# Redesigning a nanobody against a carrier domain, round by round

Target, a carrier domain-containing protein from Actinomycetota (possibly one domain of a longer protein): MTDRIPSPSDKQADDVVSMLLAAIAEVAPELEPELADLDHDIDFWIELQLDSMDHLAVMTQLCEQTGREIPERDYPRLTTVNALRGYLTSEIT

Starting binder, a nanobody of 122 residues: QVQLVESGGGVVQAGGSLRLSCAASGSGFPRHDIAWYRQAPGNVRRLVAAISKSGSKINYEDSVRGRFTISRDNAENTVSLQMNSLKPEDTAIYYCNVLGLSFLLRLDWASWGQGTQVTVSS

The two are predicted to dock like this:
Amino acid sequence: MTDRIPSPSDKQADDVVSMLLAAIAEVAPELEPELADLDHDIDFWIELQLDSMDHLAVMTQLCEQTGREIPERDYPRLTTVNALRGYLTSEIT
Amino acid sequence: QVQLVESGGGVVQAGGSLRLSCAASGSGFPRHDIAWYRQAPGNVRRLVAAISKSGSKINYEDSVRGRFTISRDNAENTVSLQMNSLKPEDTAIYYCNVLGLSFLLRLDWASWGQGTQVTVSS
């Protein structure tokens, strides 16, 4: 484990992950215990069995909290925690 | 295949109301989650509101929450969007479609319709 001083981008990335996991827990509170051990590189929409309405609710809350817009055409690429973190901490279009 | 047809658009003054309708045809009308989208000139199509197949789950974009109401009548295979307190920023072509299942199932259930124009004058 490194003890380096966190950069602003590290804090932003941590904030995005925290916001995403909180949105999932708000949408589906019964899943909250599973989130601590969630693999950040798996397709969590499928793994957590989130339906299309749950997906929309999570994405709506996440976009609201980050102030970002995510075009629907990009949703197929945003199936993992790490993919969403990377997308929302960069200026990818 | 499912065909969705939008209607109910028009020109209205700011503060006014309109009710949009999304009707399905064809024998295979699915019990699907349905969403309204809008596209303003020069912008991408964005989701406005969505309703689950049973009607029990509803989602709204922040800018319309409290002003728009989505509802469905499964006996008539219709989904409606009641738009109140309309603002010039609501001016767009409005479309309905099956909610975003393509990313989950890699399928598009229905193609986009022609949409219905909503114009809000100040």
């Amino acid at each position: 484990m490194t003890d380096r001083i966190p950069s602003p981008s590290d804090k932003q990335a941590d904030d995005v992950v925290s916001m995403l996991l909180a949105a999932i827990a708000e949408v589906a509170p019964e899943l909250e215990p599973e989130l601590a051990d969630l693999d950040h590189d798996i397709d969590f929409w499928i793994e957590l069995q989130l339906d299309s309405m749950d997906h929309l609710a999570v994405m709506t809350q996440l976009c609201e909290q980050t102030g970002r817009e995510i075009p629907e055409r990009d949703y197929p690429r945003l199936t993992t925690v790490n993919a969403l973190r990377g997308y929302l901490t960069s200026e990818i279009t | 295949q499912v065909q969705l047809v939008e209607s109910g658009g028009g020109v209205v003054q700011a503060g006014g109301s309109l009710r949009l309708s999304c009707a399905a045809s064809g024998s295979g009308f699915p019990r699907h989650d349905i969403a309204w989208y809008r596209q303003a000139p020069g912008n991408v199509r964005r989701l406005v509101a969505a309703i689950s197949k049973s009607g029990s789950k509803i989602n709204y974009e922040d800018s319309v929450r409290g002003r728009f109401t989505i509802s469905r009548d499964n006996a008539e295979n219709t989904v409606s969007l009641q738009m109140n307190s309309l603002k010039p920023e609501d001016t767009a072509i409005y479309y309905c479609n099956v909610l975003g299942l393509s990313f989950l199932l890699r399928l598009d259930w229905a193609s986009w319709g022609q949409g219905t124009q909503v114009t809000v004058s100040s």

Nothing here comes from a laboratory: the structures are computed, and each effect is called from how a structure prediction model rates the interface. Residues are numbered sequentially along each chain shown, not by an antibody scheme.

Carrier domains are small helical proteins that hold reaction intermediates on a flexible arm attached to a conserved serine. The site modelled here mixes acidic and greasy residues. The target's Asp51 lies in a loop, and Ser52, Met53, Asp54, His55 and Leu56 follow it in a helix. Glu64 is in another helical stretch, while Glu69 and Pro76 are in loops.

In the starting pose, the binder's Asp33 (CDR1), Ala50, Ser52 and Lys57 (CDR2) and Leu99 (CDR3) all rest against the target's Met53. Lys57 also forms salt bridges with Asp51 and Asp54. Framework Arg46 pairs with Glu69, and framework Leu47 and CDR2 Asn59 lie against Leu56. Asn59 also hydrogen-bonds to Thr60. In CDR3, Leu101 meets the target's Ser52, and Phe103 covers His55 and Pro76. One feature looks awkward: the binder's Asp62 sits close to Glu64, and both are negative.

## Round 1: Lys57Arg and Leu99Arg

With Lys57Arg in CDR2 and Leu99Arg in CDR3, the nanobody is predicted to bind better than the starting design. Arg57 keeps the salt bridges to the target's Asp51 and Asp54 and the contact with Met53. Position 99 changes more. Leu99 rested on Ser52 and Met53, whereas Arg99 lies against Leu56, forms a salt bridge with Glu72 and hydrogen-bonds to Ser52 through its own backbone. A likely reason is the added charge pairing with Glu72, though the two substitutions are not separated. Both are carried forward.

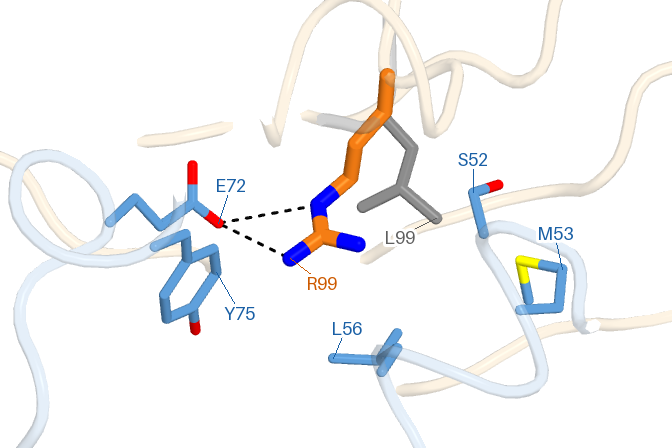
Close-up of Leu99Arg, with the old side chain gray, the new one orange and the target's Ser52, Met53, Leu56, Glu72 and Tyr75 blue. In every panel, a dashed line is a polar contact in that particular model; the discussion ignores those that don't recur across predictions.

## Round 2: Arg57Tyr and Leu101His

Arg57Tyr and Leu101His together are predicted to be very harmful, so the working design stays as it was. In that design, Arg57 pairs with the target's Asp51 and Asp54, and Leu101 nestles against Asp51, Ser52 and His55. The variant's own pose is too uncertain to read. Tyrosine cannot supply the positive charge that faces the two aspartates, which may account for part of the loss; the share due to histidine is unknown.

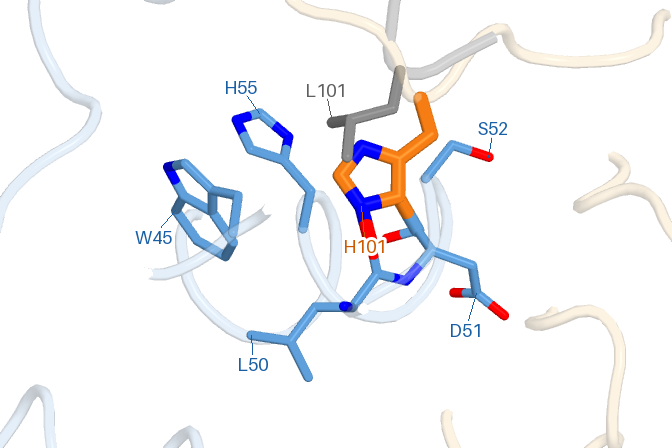
Close-up of Leu101His, with the target's Trp45, Leu50, Asp51, Ser52 and His55.

## Round 3: Ala50Ile and Arg57Tyr

Predicted binding is greatly reduced when Ala50Ile and Arg57Tyr are made together in CDR2, and neither is kept. Ala50 makes only light contact with the target's Met53 and Leu56, while Arg57 holds Asp51 and Asp54. Losing the arginine's charge is again a plausible cause. Isoleucine is also bulkier than alanine, and this pair cannot show whether that matters.

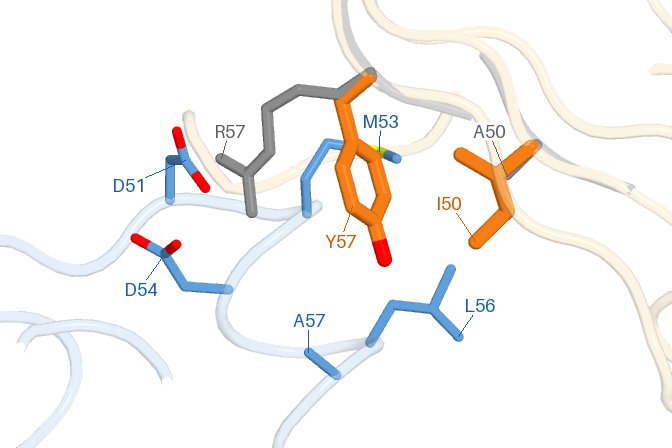
Close-up of Arg57Tyr and Ala50Ile, laid onto the earlier design's pose, with the target's Asp51, Met53, Asp54, Leu56 and Ala57.

## Round 4: Leu101Ile and Leu104Thr

This CDR3 pair, Leu101Ile with Leu104Thr, is expected to hurt, and the working design stands. Before the change, Leu101 fills in against the target's Asp51, Ser52 and His55, and Leu104 lies on Tyr75. Threonine is smaller and more polar than leucine, so it probably covers Tyr75 less well. Isoleucine remains greasy but has a different shape; its own effect is not isolated.

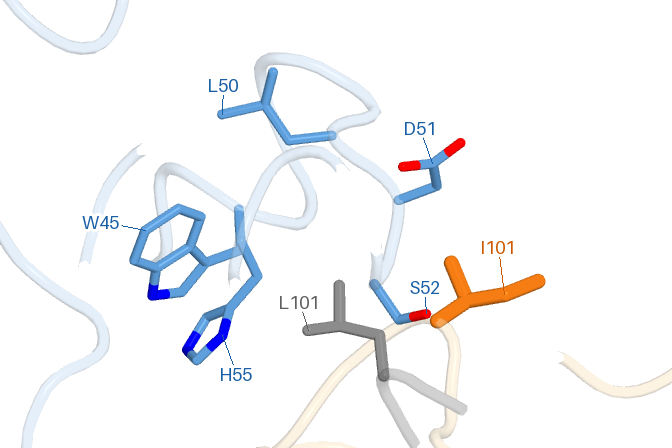
Close-up of Leu101Ile, with the target's Trp45, Leu50, Asp51, Ser52 and His55.

## Round 5: Arg57Tyr and Gly100Val

Combining Arg57Tyr with Gly100Val is predicted to make binding far worse, and the working design is unchanged. Arg57 has the same salt bridges to lose as before, with the target's Asp51 and Asp54. Gly100, in CDR3, only brushes Ser52. The missing charge at position 57 fits this result too, but valine also adds bulk where there was no side chain, and the two effects remain tangled.

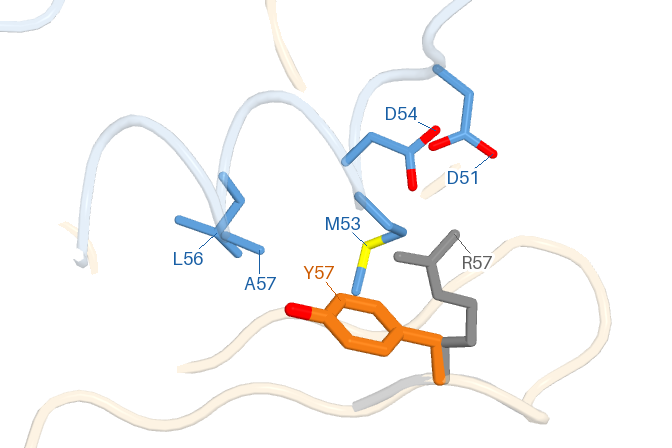
Close-up of Arg57Tyr, laid onto the earlier design's pose, with the target's Asp51, Met53, Asp54, Leu56 and Ala57.

## Round 6: Arg99Asn

Made alone, Arg99Asn is predicted to be severely harmful, and Arg99 stays. Its side chain pairs with the target's Glu72 and lies along Leu56, while its backbone hydrogen-bonds to Ser52. Asparagine is shorter and uncharged, so it cannot form that salt bridge. Because nothing else changes, the predicted loss belongs to this substitution.

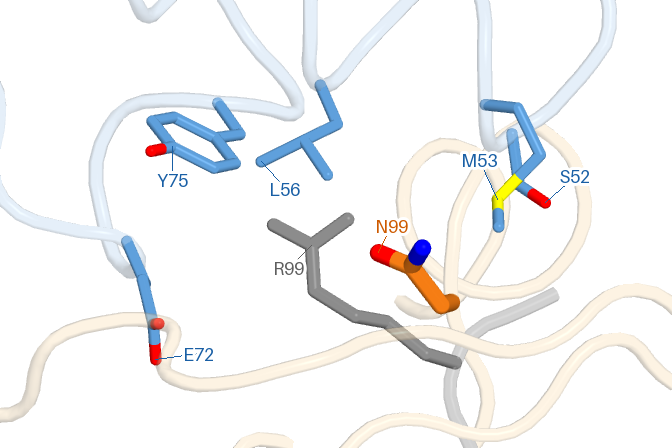
Close-up of Arg99Asn, with the target's Ser52, Met53, Leu56, Glu72 and Tyr75.

## Round 7: Ile58Asp and Leu101Ser

Ile58Asp in CDR2 and Leu101Ser in CDR3 are together predicted to bind far worse, so neither is adopted. Ile58 has only a glancing contact with the target's Met53; Leu101 is more engaged, against Asp51, Ser52 and His55. Serine offers little greasy surface to replace leucine. The new aspartate also brings negative charge to an acidic neighborhood, but this pair does not reveal which change costs more.

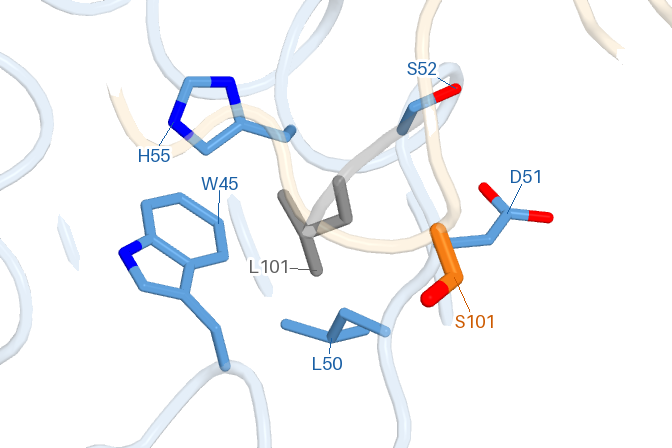
Close-up of Leu101Ser, laid onto the earlier design's pose, with the target's Trp45, Leu50, Asp51, Ser52 and His55.

## Round 8: Asp33Glu and Leu107Ala

For Asp33Glu in CDR1 with Leu107Ala in CDR3, predicted binding is strongly reduced, and the working design holds. Asp33 hydrogen-bonds to the target's Ser52, and Leu107 rests on Pro76. Glutamate keeps the negative charge but is longer, and alanine gives up most of leucine's bulk. Either could plausibly disturb the fit; the pair alone cannot say which does.

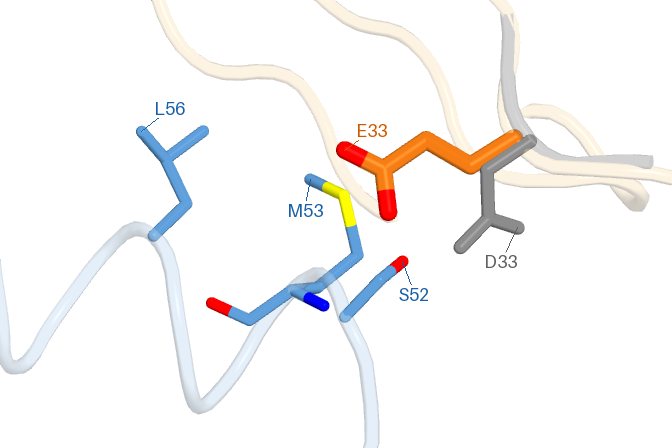
Close-up of Asp33Glu, laid onto the earlier design's pose, with the target's Ser52, Met53 and Leu56.

## Round 9: Ala50Gln and Arg99Lys

Ala50Gln and Arg99Lys are jointly expected to hurt badly, leaving the working design in place. Ala50 lightly touches the target's Met53 and Leu56, and Arg99 pairs with Glu72. Lysine keeps the positive charge, so loss of charge cannot be the explanation here. Glutamine is larger and more polar than alanine, which may matter, but the known contacts do not settle the question.

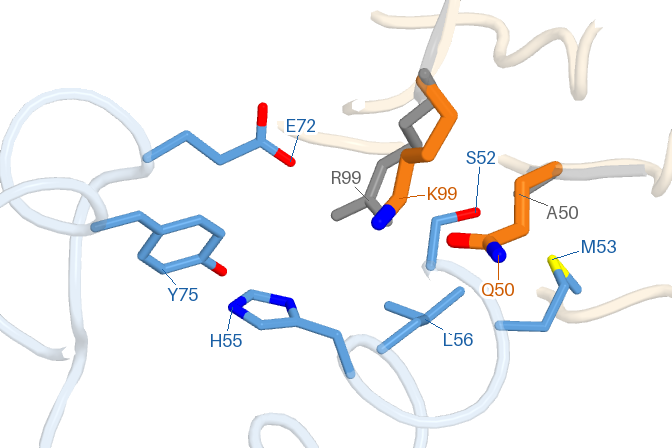
Close-up of Arg99Lys and Ala50Gln, laid onto the earlier design's pose, with the target's Ser52, Met53, His55, Leu56, Glu72 and Tyr75.

## Round 10: Leu101Ser

Leu101Ser, now without a partner, is predicted to be very harmful; leucine remains at 101. That leucine lies against the target's Asp51, Ser52 and His55. Serine is small and polar, so the likely cost is lost greasy contact. This round shows that the serine is enough by itself to produce a large predicted loss, although it does not clear Ile58Asp of blame in the earlier pair.

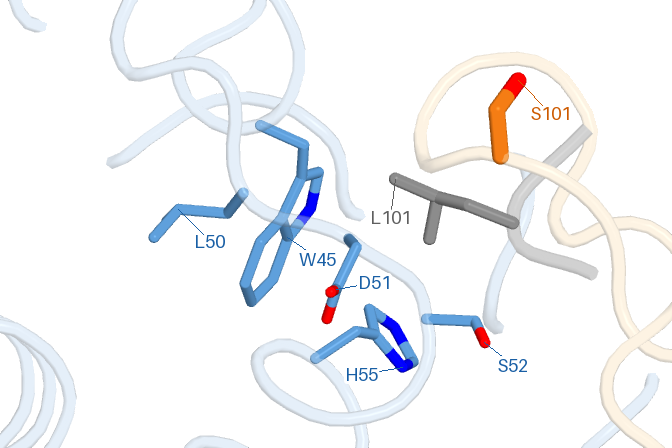
Close-up of Leu101Ser, with the target's Trp45, Leu50, Asp51, Ser52 and His55.

## Round 11: Leu104Met

The single substitution Leu104Met is predicted to bind worse, and the working design does not change. Leu104 covers the target's Tyr75. Methionine is also greasy and of similar size, so polarity is not the issue. Its longer, more flexible chain may suit the spot less well, but the contacts offer no firm explanation.

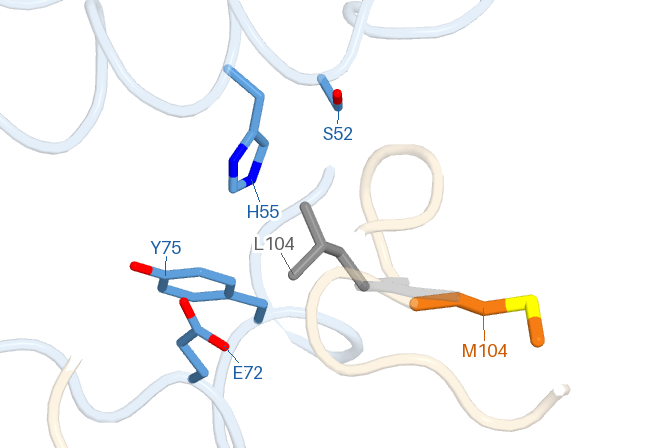
Close-up of Leu104Met, laid onto the earlier design's pose, with the target's Ser52, His55, Glu72 and Tyr75.

## Round 12: Leu104Ser and Leu105Thr

With Leu104Ser and Leu105Thr side by side in CDR3, predicted binding is reduced, and both leucines stay. Leu104 lies on the target's Tyr75, and its neighbor Leu105 reaches Trp45, Tyr75 and Thr79. Both replacements are smaller and more polar, which probably weakens this greasy patch. How the loss divides between them is unknown.

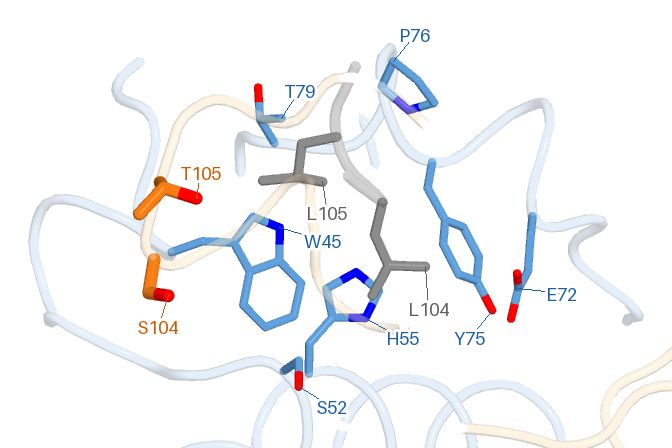
Close-up of Leu104Ser and Leu105Thr, laid onto the earlier design's pose, with the target's Trp45, Ser52, His55, Glu72, Tyr75, Pro76 and Thr79.

## Round 13: Asp33Glu

Asp33Glu on its own is predicted to be strongly harmful, so the aspartate is retained. It hydrogen-bonds to the target's Ser52. Since glutamate carries the same charge, its extra length is the likelier problem. The result also shows that the loss seen with Leu107Ala needs no contribution from the alanine, whose own effect remains open.

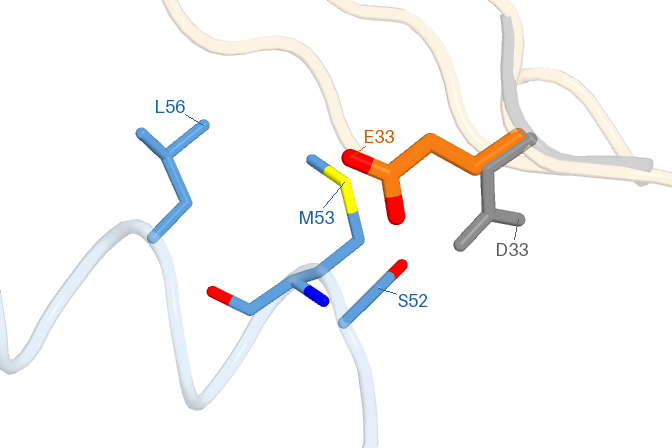
Close-up of Asp33Glu, laid onto the earlier design's pose, with the target's Ser52, Met53 and Leu56.

## Round 14: Ile34Leu

Ile34Leu, a lone change in CDR1, is expected to help, and it enters the working design. Neither the old nor the new side chain has a steady contact with the target. The one listed difference is a loss: Arg99 no longer lies against the target's Leu56, though it keeps its salt bridge to Glu72 and its backbone hydrogen bond to Ser52. The contacts therefore do not explain the gain; an indirect effect within the binder is possible.

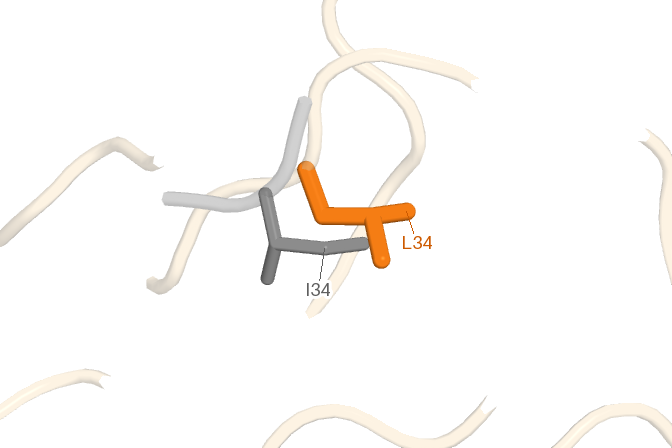
Close-up of Ile34Leu; no target residue is close enough to be drawn.

## Round 15: Arg31Thr and Gly100Asp

Arg31Thr in CDR1 and Gly100Asp in CDR3 are together predicted to bind far better, and both are carried forward. Position 31 has no steady contact with the target before or after. Position 100 merely grazes the target's Ser52, as glycine and as aspartate alike. Such slight contacts do not account for so large a gain, and neither substitution can claim it alone.

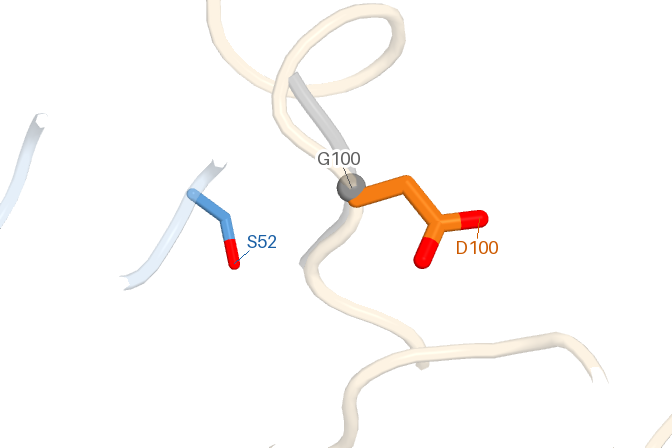
Close-up of Gly100Asp, with the target's Ser52.

## Round 16: Ser52Met and Arg99Leu

The binder's Ser52Met, paired with Arg99Leu, is predicted to be very harmful, and the working design stands. The binder's Ser52, in CDR2, has a faint contact with the target's Met53. Arg99 forms the salt bridge to Glu72, which leucine cannot make, and that is the likelier source of trouble. The methionine's part is not isolated.

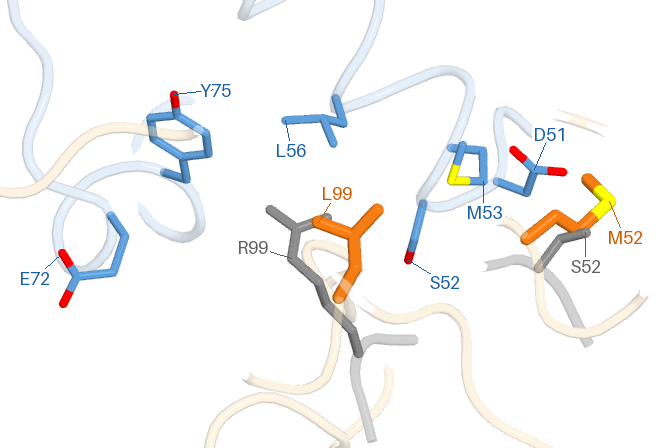
Close-up of Arg99Leu and Ser52Met, with the target's Asp51, Ser52, Met53, Leu56, Glu72 and Tyr75.

## The design that stands

The best design is the one reached in round 15. It carries Arg31Thr, Ile34Leu, Lys57Arg, Leu99Arg and Gly100Asp, and is predicted to bind far better than the start.

Final binder: QVQLVESGGGVVQAGGSLRLSCAASGSGFPTHDLAWYRQAPGNVRRLVAAISKSGSRINYEDSVRGRFTISRDNAENTVSLQMNSLKPEDTAIYYCNVRDLSFLLRLDWASWGQGTQVTVSS

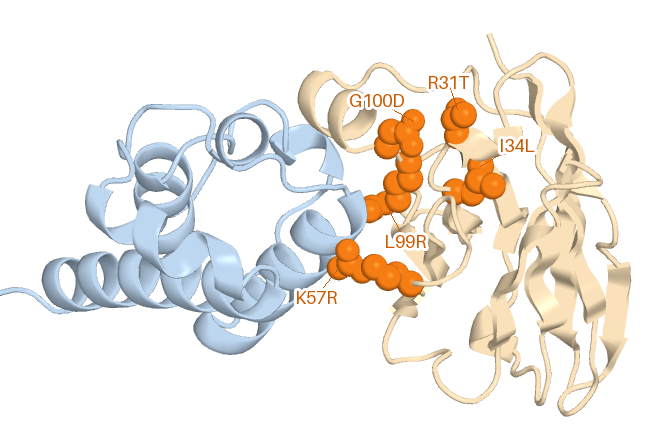
The whole final complex, target pale blue and binder pale orange, with the side chains that differ from the start as orange spheres.

## What this target wants from a binder

The predictions favor positive charge facing the target's acids. Arginine at 57 meets Asp51 and Asp54, and tyrosine there does badly in every pairing, though never tested alone. Arginine at 99 meets Glu72: asparagine alone is very harmful, and lysine and leucine fail in company. Framework Arg46, never varied, pairs with Glu69.

They also favor a greasy CDR3. Leu101 sits among Trp45, Asp51, Ser52 and His55, and serine alone is costly there. Leu104 covers Tyr75, where even methionine is predicted to be worse. Leu105 spans Trp45, Tyr75 and Thr79, and polar replacements look unwise, though threonine was tried only beside another change.

Position 33 calls for aspartate, not the longer glutamate. A small residue at 50 seems prudent, since isoleucine and glutamine appear only in losing pairs. Leucine at 34 helps without touching the target, and threonine at 31 with aspartate at 100 helps greatly as a pair, for reasons the contacts leave open. Whether any of these designs truly binds remains unknown.